Reading a nanobody interface on a bacterial helix bundle

The nanobody covers a mostly helical surface of its target, a bacterial ClbS/DfsB family four-helix bundle protein, where charged side chains lie among hydrophobic ones. Nothing here comes from an assay: all structures and effects on binding are computed.

Target sequence: MVLQEIIDDIHALKEDLESYERKYGVLSETFYESYINGEAPEDENWVLDWSDWAGAYKIWLRRQEQYRETIS

Starting nanobody: EVQLVESGGGLVQPGGSLRLSCAASGFTFSEYFMYWVRQAPGKGLEWVSEIDSDNGDAKYPQSVRGRFTISRDNAKNTLYLQMNSLRPEDTAVYYCAKARPRASSSGYSRTDSVRGQGTLVTVSS

Predicted starting complex, target first:
Amino acid sequence: MVLQEIIDDIHALKEDLESYERKYGVLSETFYESYINGEAPEDENWVLDWSDWAGAYKIWLRRQEQYRETIS
Amino acid sequence: EVQLVESGGGLVQPGGSLRLSCAASGFTFSEYFMYWVRQAPGKGLEWVSEIDSDNGDAKYPQSVRGRFTISRDNAKNTLYLQMNSLRPEDTAVYYCAKARPRASSSGYSRTDSVRGQGTLVTVSS
Repeated sequence: MVLQEIIDDIHALKEDLESYERKYGVLSETFYESYINGEAPEDENWVLDWSDWAGAYKIWLRRQEQYRETIS
Repeated sequence: EVQLVESGGGLVQPGGSLRLSCAASGFTFSEYFMYWVRQAPGKGLEWVSEIDSDNGDAKYPQSVRGRFTISRDNAKNTLYLQMNSLRPEDTAVYYCAKARPRASSSGYSRTDSVRGQGTLVTVSS
């Protein structure tokens, strides 16, 4: 990815993460630690949200690493 | 048109094994996270597993960890779920689903997610 694409992705993912944080009342890092430790969602209506949220957070972390590598 | 077709379900005894398949078409399979969910009779959806688009990194809830293995074959556009040590509580319709792309863009929406019709797994003596 070129630098501008990495930056655009970081911003787009942040918007998605913030929407989930507002909806579920917890910050993405806290959610992700619970999710990867195997804590299943209790609310059946939200199970797909939580999978998407976890994916968004993982990609967001990866884009931040790629950004740091690109500017170094 | 995006299509996902699950197969491999059936009747199996407790302690048995099954491997589910999900044939994907209509999108660039290798670019997407994929996952399995299941729905037991009269229950809501339960997340079962997720696999990363490129490195095969997998995540599992505690209820299936150590018993189920998700995998993918990007050359065949196929997602798999190997289920071992099956229990009666694993009885459900299993669905595969297309998740977000690895290269998320500002245009991605969860409403673009698709799941197939499902395959029934029954674990009973």

Numbering is sequential along each chain, not an antibody scheme. Residues belong to the binder unless marked as the target's. Each variant is built on and compared with the running best, initially the starting nanobody.

What happens with E to K at position 50 and R to W at position 102? The calculation disfavors the pair. Originally, E50 in CDR2 hydrogen-bonds to target Y35, and the R102 backbone in CDR3 to target R63. The variant cannot be placed reliably, so its contacts offer no explanation.

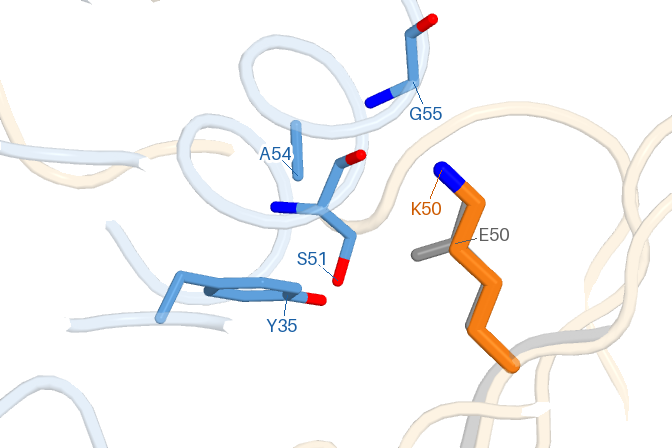
E to K at position 50, overlaid on the earlier pose, with the old side chain gray, the new one orange and target residues including Y35 and S51 blue. Throughout, dashed lines are the polar contacts of just the one model drawn; the text counts only contacts that most of the models share.

How about Y to E at position 35 with R to E at position 100? These are expected to hurt. Y35 in CDR1 rests against target L48, while R100 in CDR3 forms salt bridges with target D16 and D52. The new pose is uncertain, but repulsion between E100 and those acids may contribute.

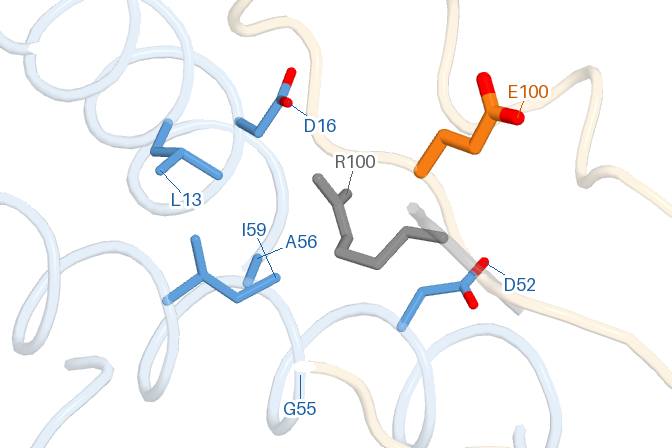
R to E at position 100, with target D16, D52 and I59.

What do D to E at position 54 and N to D at position 55 do? Together they are predicted to boost binding greatly, and both enter the running best. These CDR2 positions previously made little contact. Now E54 forms salt bridges with target R62 and R63, and D55 with target K58 and R62. Longer reach and added negative charge plausibly suit this basic patch, though their shares cannot be separated.

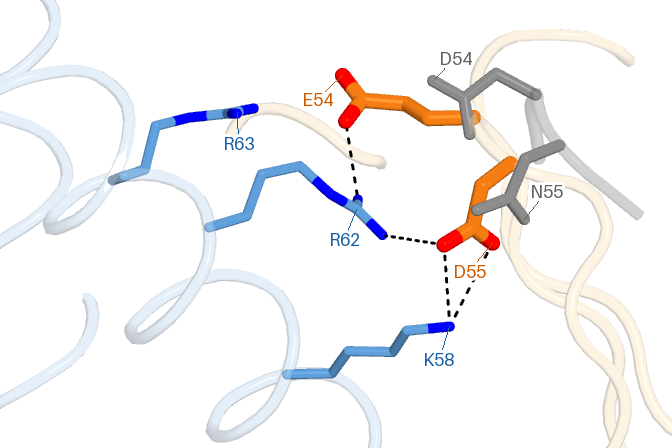
D to E at position 54 and N to D at position 55, with target K58, R62 and R63.

What follows from F to L at position 33 with D to E at position 57? The predicted effect is negative. Either acid pairs with target K58, but leucine in CDR1 only grazes target G55 and I59, where the ring lay. Lost packing is a plausible cause.

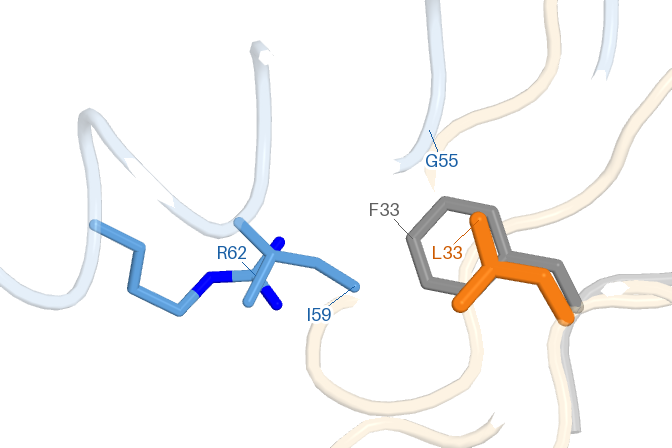
F to L at position 33, with target G55 and I59.

And F to H at position 33? This is predicted to diminish binding. The smaller, more polar ring keeps target I59 but loses target G55, and E50 loses its hydrogen bond to target Y35.

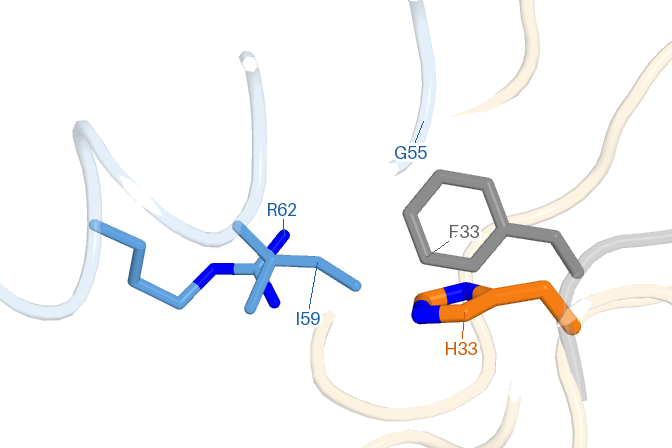
F to H at position 33, with target G55 and I59.

How does F to I at position 33 fare? It is strongly disfavored by the calculation, and no dependable pose emerges. Target G55 has no side chain, so it may offer a flat spot that a ring covers better than branched isoleucine.

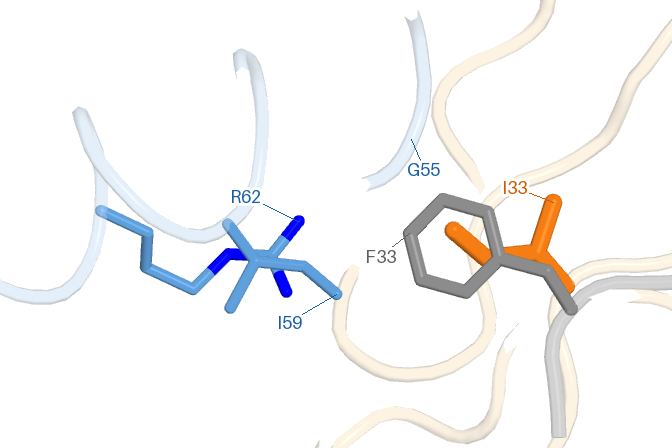
F to I at position 33, with target G55 and I59.

What about E to Y at position 50? The mutation is expected to hurt. Glutamate hydrogen-bonds to target Y35 and touches target S51, whereas tyrosine only leans on target Y35. Q62 also loses contact with target G38, suggesting that the bulk disturbs nearby fit.

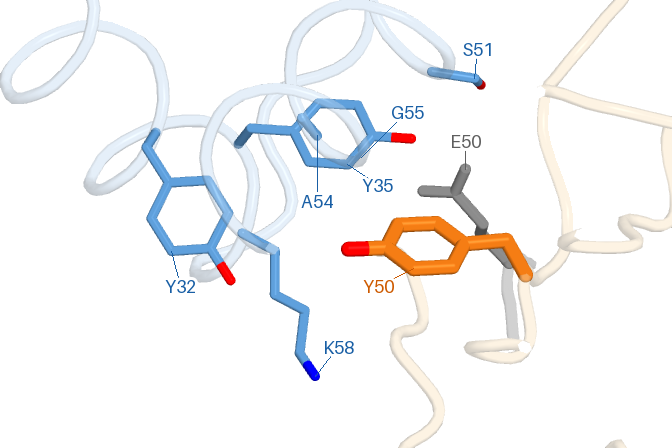
E to Y at position 50, with target Y35 and S51.

What comes of D to I at position 52? Predicted binding falls sharply. D52 in CDR2 forms salt bridges with target K58 and R62, which an uncharged side chain cannot do. That loss may be the reason, although the new pose is unresolved.

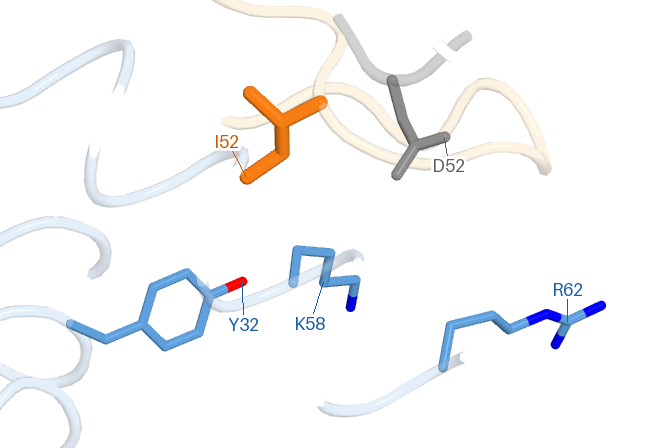
D to I at position 52, with target K58 and R62.

What does P to F at position 101 do? The calculation strongly favors it, and it joins the running best. Proline only brushes target I59, while phenylalanine lies against target D16, Y20, D52 and A56. The pose shifts: F33 gains contact with target K58, and R100 loses its salt bridge to target D16. Broader CDR3 packing probably outweighs that loss.

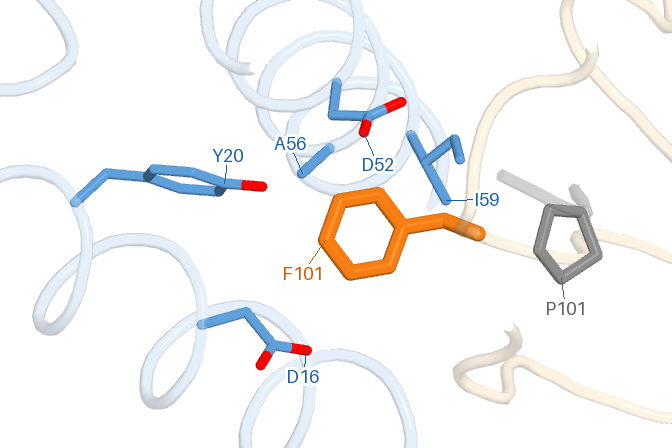
P to F at position 101, with target D16, Y20, D52 and A56.

How does E to Y at position 54 compare? Its predicted effect is negative. Tyrosine still touches target R62 but forms no salt bridge, and neighboring D52 and D55 each lose one. Packing alone seems a poor substitute for charge here.

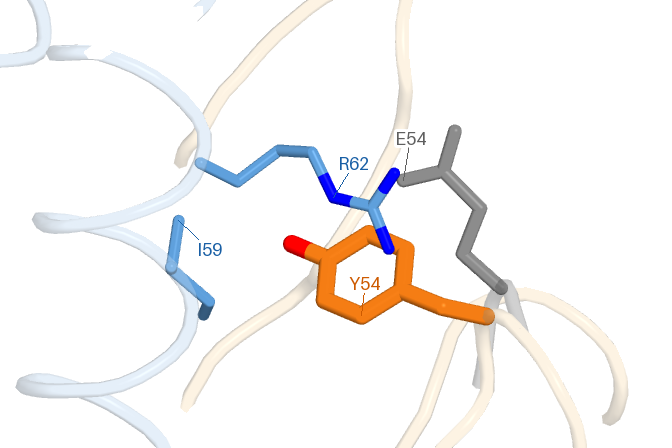
E to Y at position 54, with target I59 and R62.

What about F to L at position 33, now on its own? It is expected to hurt badly. The ring covers target G55, K58 and I59, whereas leucine scarcely reaches target S51 and G55. Hydrophobicity without the ring's size and shape appears insufficient.

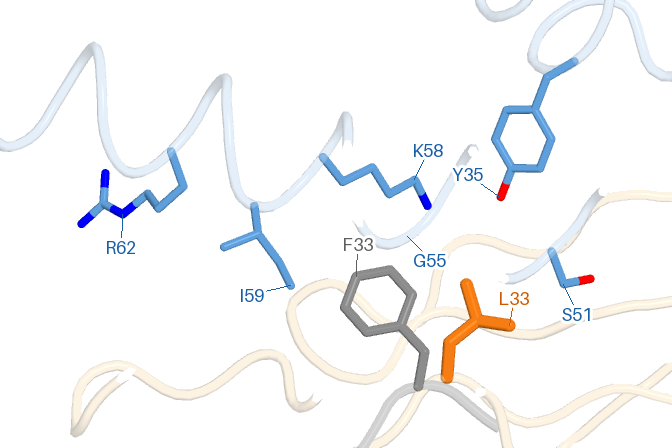
F to L at position 33, with target S51, G55, K58 and I59.

What happens with R to K at position 100? Predicted binding is essentially unchanged, and the running best keeps arginine. Lysine retains the packing and backbone hydrogen bond with target D52 but drops the bond to target Y20, which apparently adds little.

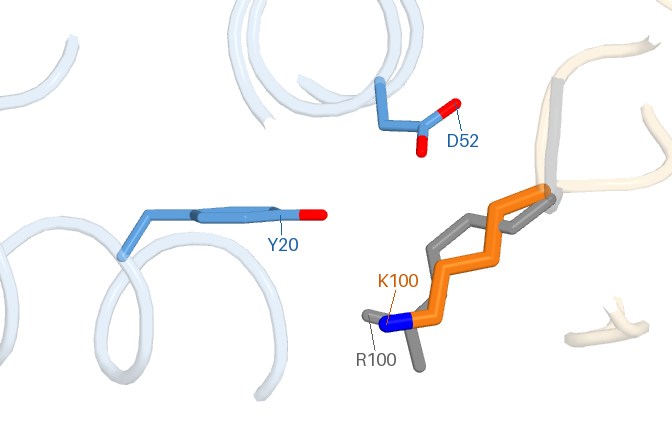
R to K at position 100, with target Y20 and D52.

How do F to Y at position 33 and G to L at position 107 fare? The pair is heavily disfavored by the calculation. Y33 keeps target G55 and K58 but loses target I59. In CDR3, L107 meets target E5, where glycine only skimmed target M1, D9 and R63. Either mutation could be responsible.

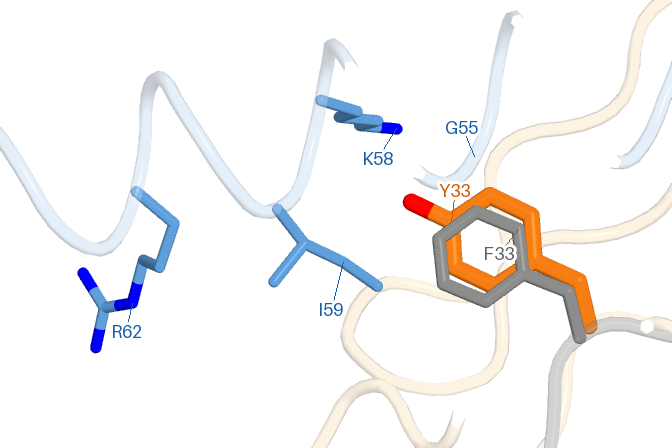
F to Y at position 33, with target G55, K58 and I59.

And R to G at position 100? This is expected to help, and it is carried into the running best. Glycine gives up the side-chain contacts but keeps the backbone hydrogen bond to target D52. The binder's Y35 gains hydrogen bonds to target D52 and the backbone of target S51, so removing bulk may let neighbors settle more snugly.

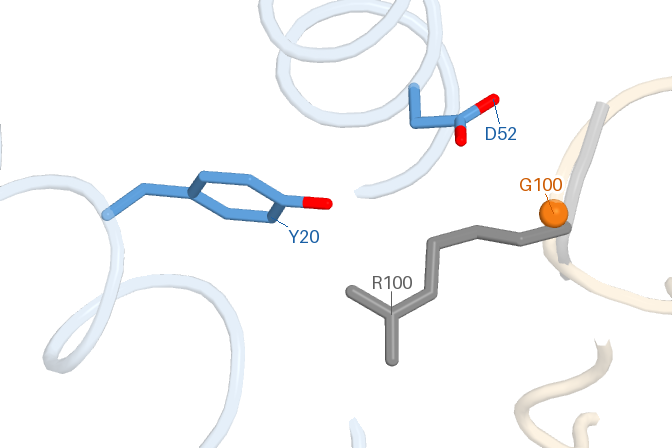
R to G at position 100, with target Y20 and D52.

What does E to K at position 54 bring? It is predicted to diminish binding. Glutamate touches target I59 and pairs with target R62 and R63, while lysine hardly meets target R62, as like-charge repulsion would suggest.

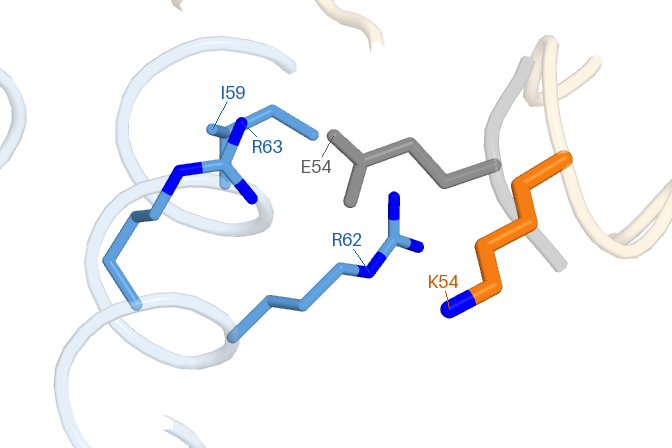
E to K at position 54, with target I59, R62 and R63.

What about E to D at position 54 with G to Y at position 100? The calculation disfavors this variant. The shorter acid keeps target R62 but loses target I59 and R63. Y100 contacts target D16 and D52, yet the backbone bond at position 100 and both hydrogen bonds from the binder's Y35 disappear. Shorter reach and renewed bulk may both matter.

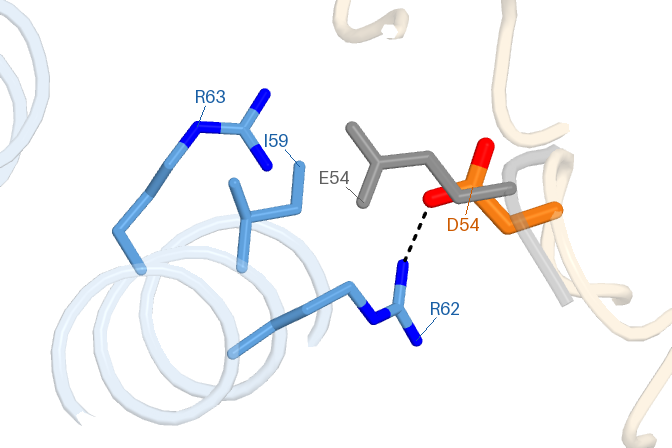
E to D at position 54, with target I59, R62 and R63.

What follows from Y to K at position 108 with R to K at position 110? The predicted effect is strongly negative. In CDR3, Y108 lies along target D9, A12, L13 and D16, while R110 touches target D16 and hydrogen-bonds to target Y20. The lysines keep almost none of this, despite the nearby acids.

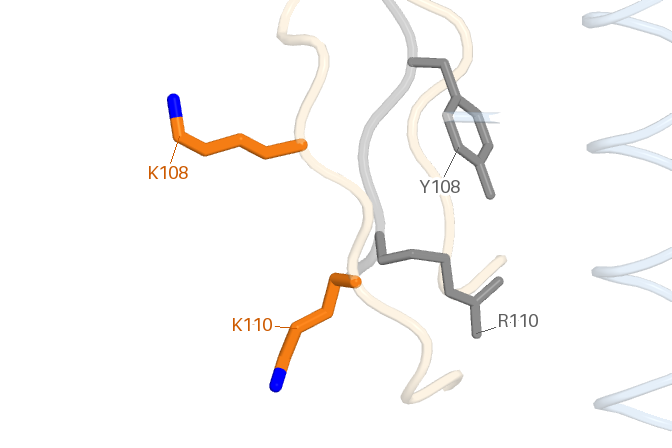
Y to K at position 108 and R to K at position 110, with the old binder overlaid on the new pose.

How does Y to V at position 108 compare? It is predicted to diminish binding greatly. Valine keeps the backbone bond to target D9 and packs against target D9 and L13, but loses target A12 and D16. Tyrosine's broad ring and its hydrogen bond to target D16 probably account for the difference.

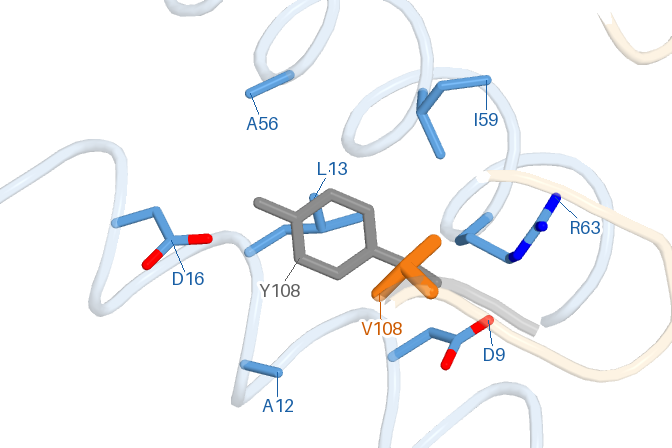
Y to V at position 108, with target D9, A12, L13 and D16.

What do Y to F at position 35 and D to A at position 52 do? They are expected to hurt. F35 still touches target S51 but lacks the hydroxyl for bonding to target S51 and D52. A52 touches target K58 but forfeits the salt bridges to target K58 and R62. Both remove polar links, so neither takes sole blame.

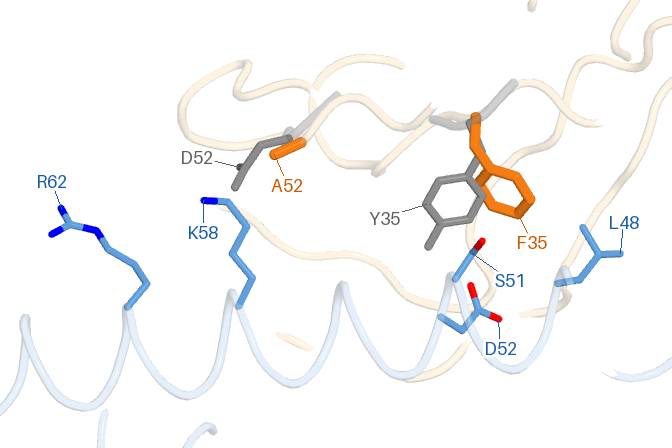
Y to F at position 35 and D to A at position 52, with target S51, D52, K58 and R62.

The overall best combines D to E at position 54, N to D at position 55, R to G at position 100 and P to F at position 101. The calculation favors it far above the start and models its interface confidently.

Final nanobody: EVQLVESGGGLVQPGGSLRLSCAASGFTFSEYFMYWVRQAPGKGLEWVSEIDSEDGDAKYPQSVRGRFTISRDNAKNTLYLQMNSLRPEDTAVYYCAKAGFRASSSGYSRTDSVRGQGTLVTVSS

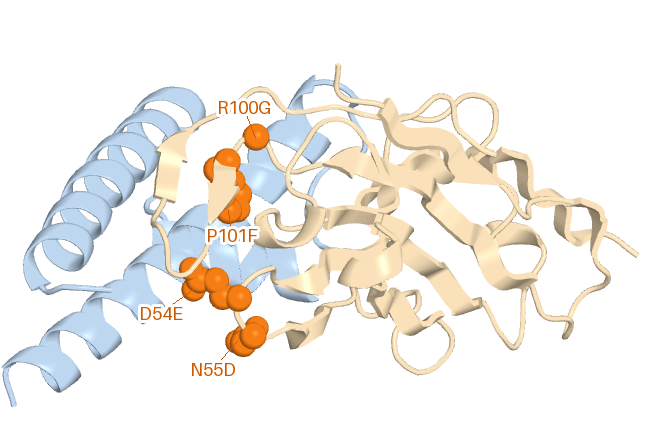
The whole final complex, target pale blue and binder pale orange, with side chains that differ from the start as orange spheres.

Against this target, the predictions favor an acidic CDR2, with D52, E54, D55 and D57 facing target K58, R62 and R63. They also favor aromatic packing: F33 over target G55, K58 and I59, F101 against target D52 and G55, and Y108 along the target helix from D9 to D16. Glycine is preferred at position 100, where the backbone makes the contact, alongside a hydrogen-bonding tyrosine at position 35. The predictions argue against removing or reversing the charges facing the basic patch, putting tyrosine at position 50, or trading the rings at positions 33 and 108 for smaller side chains.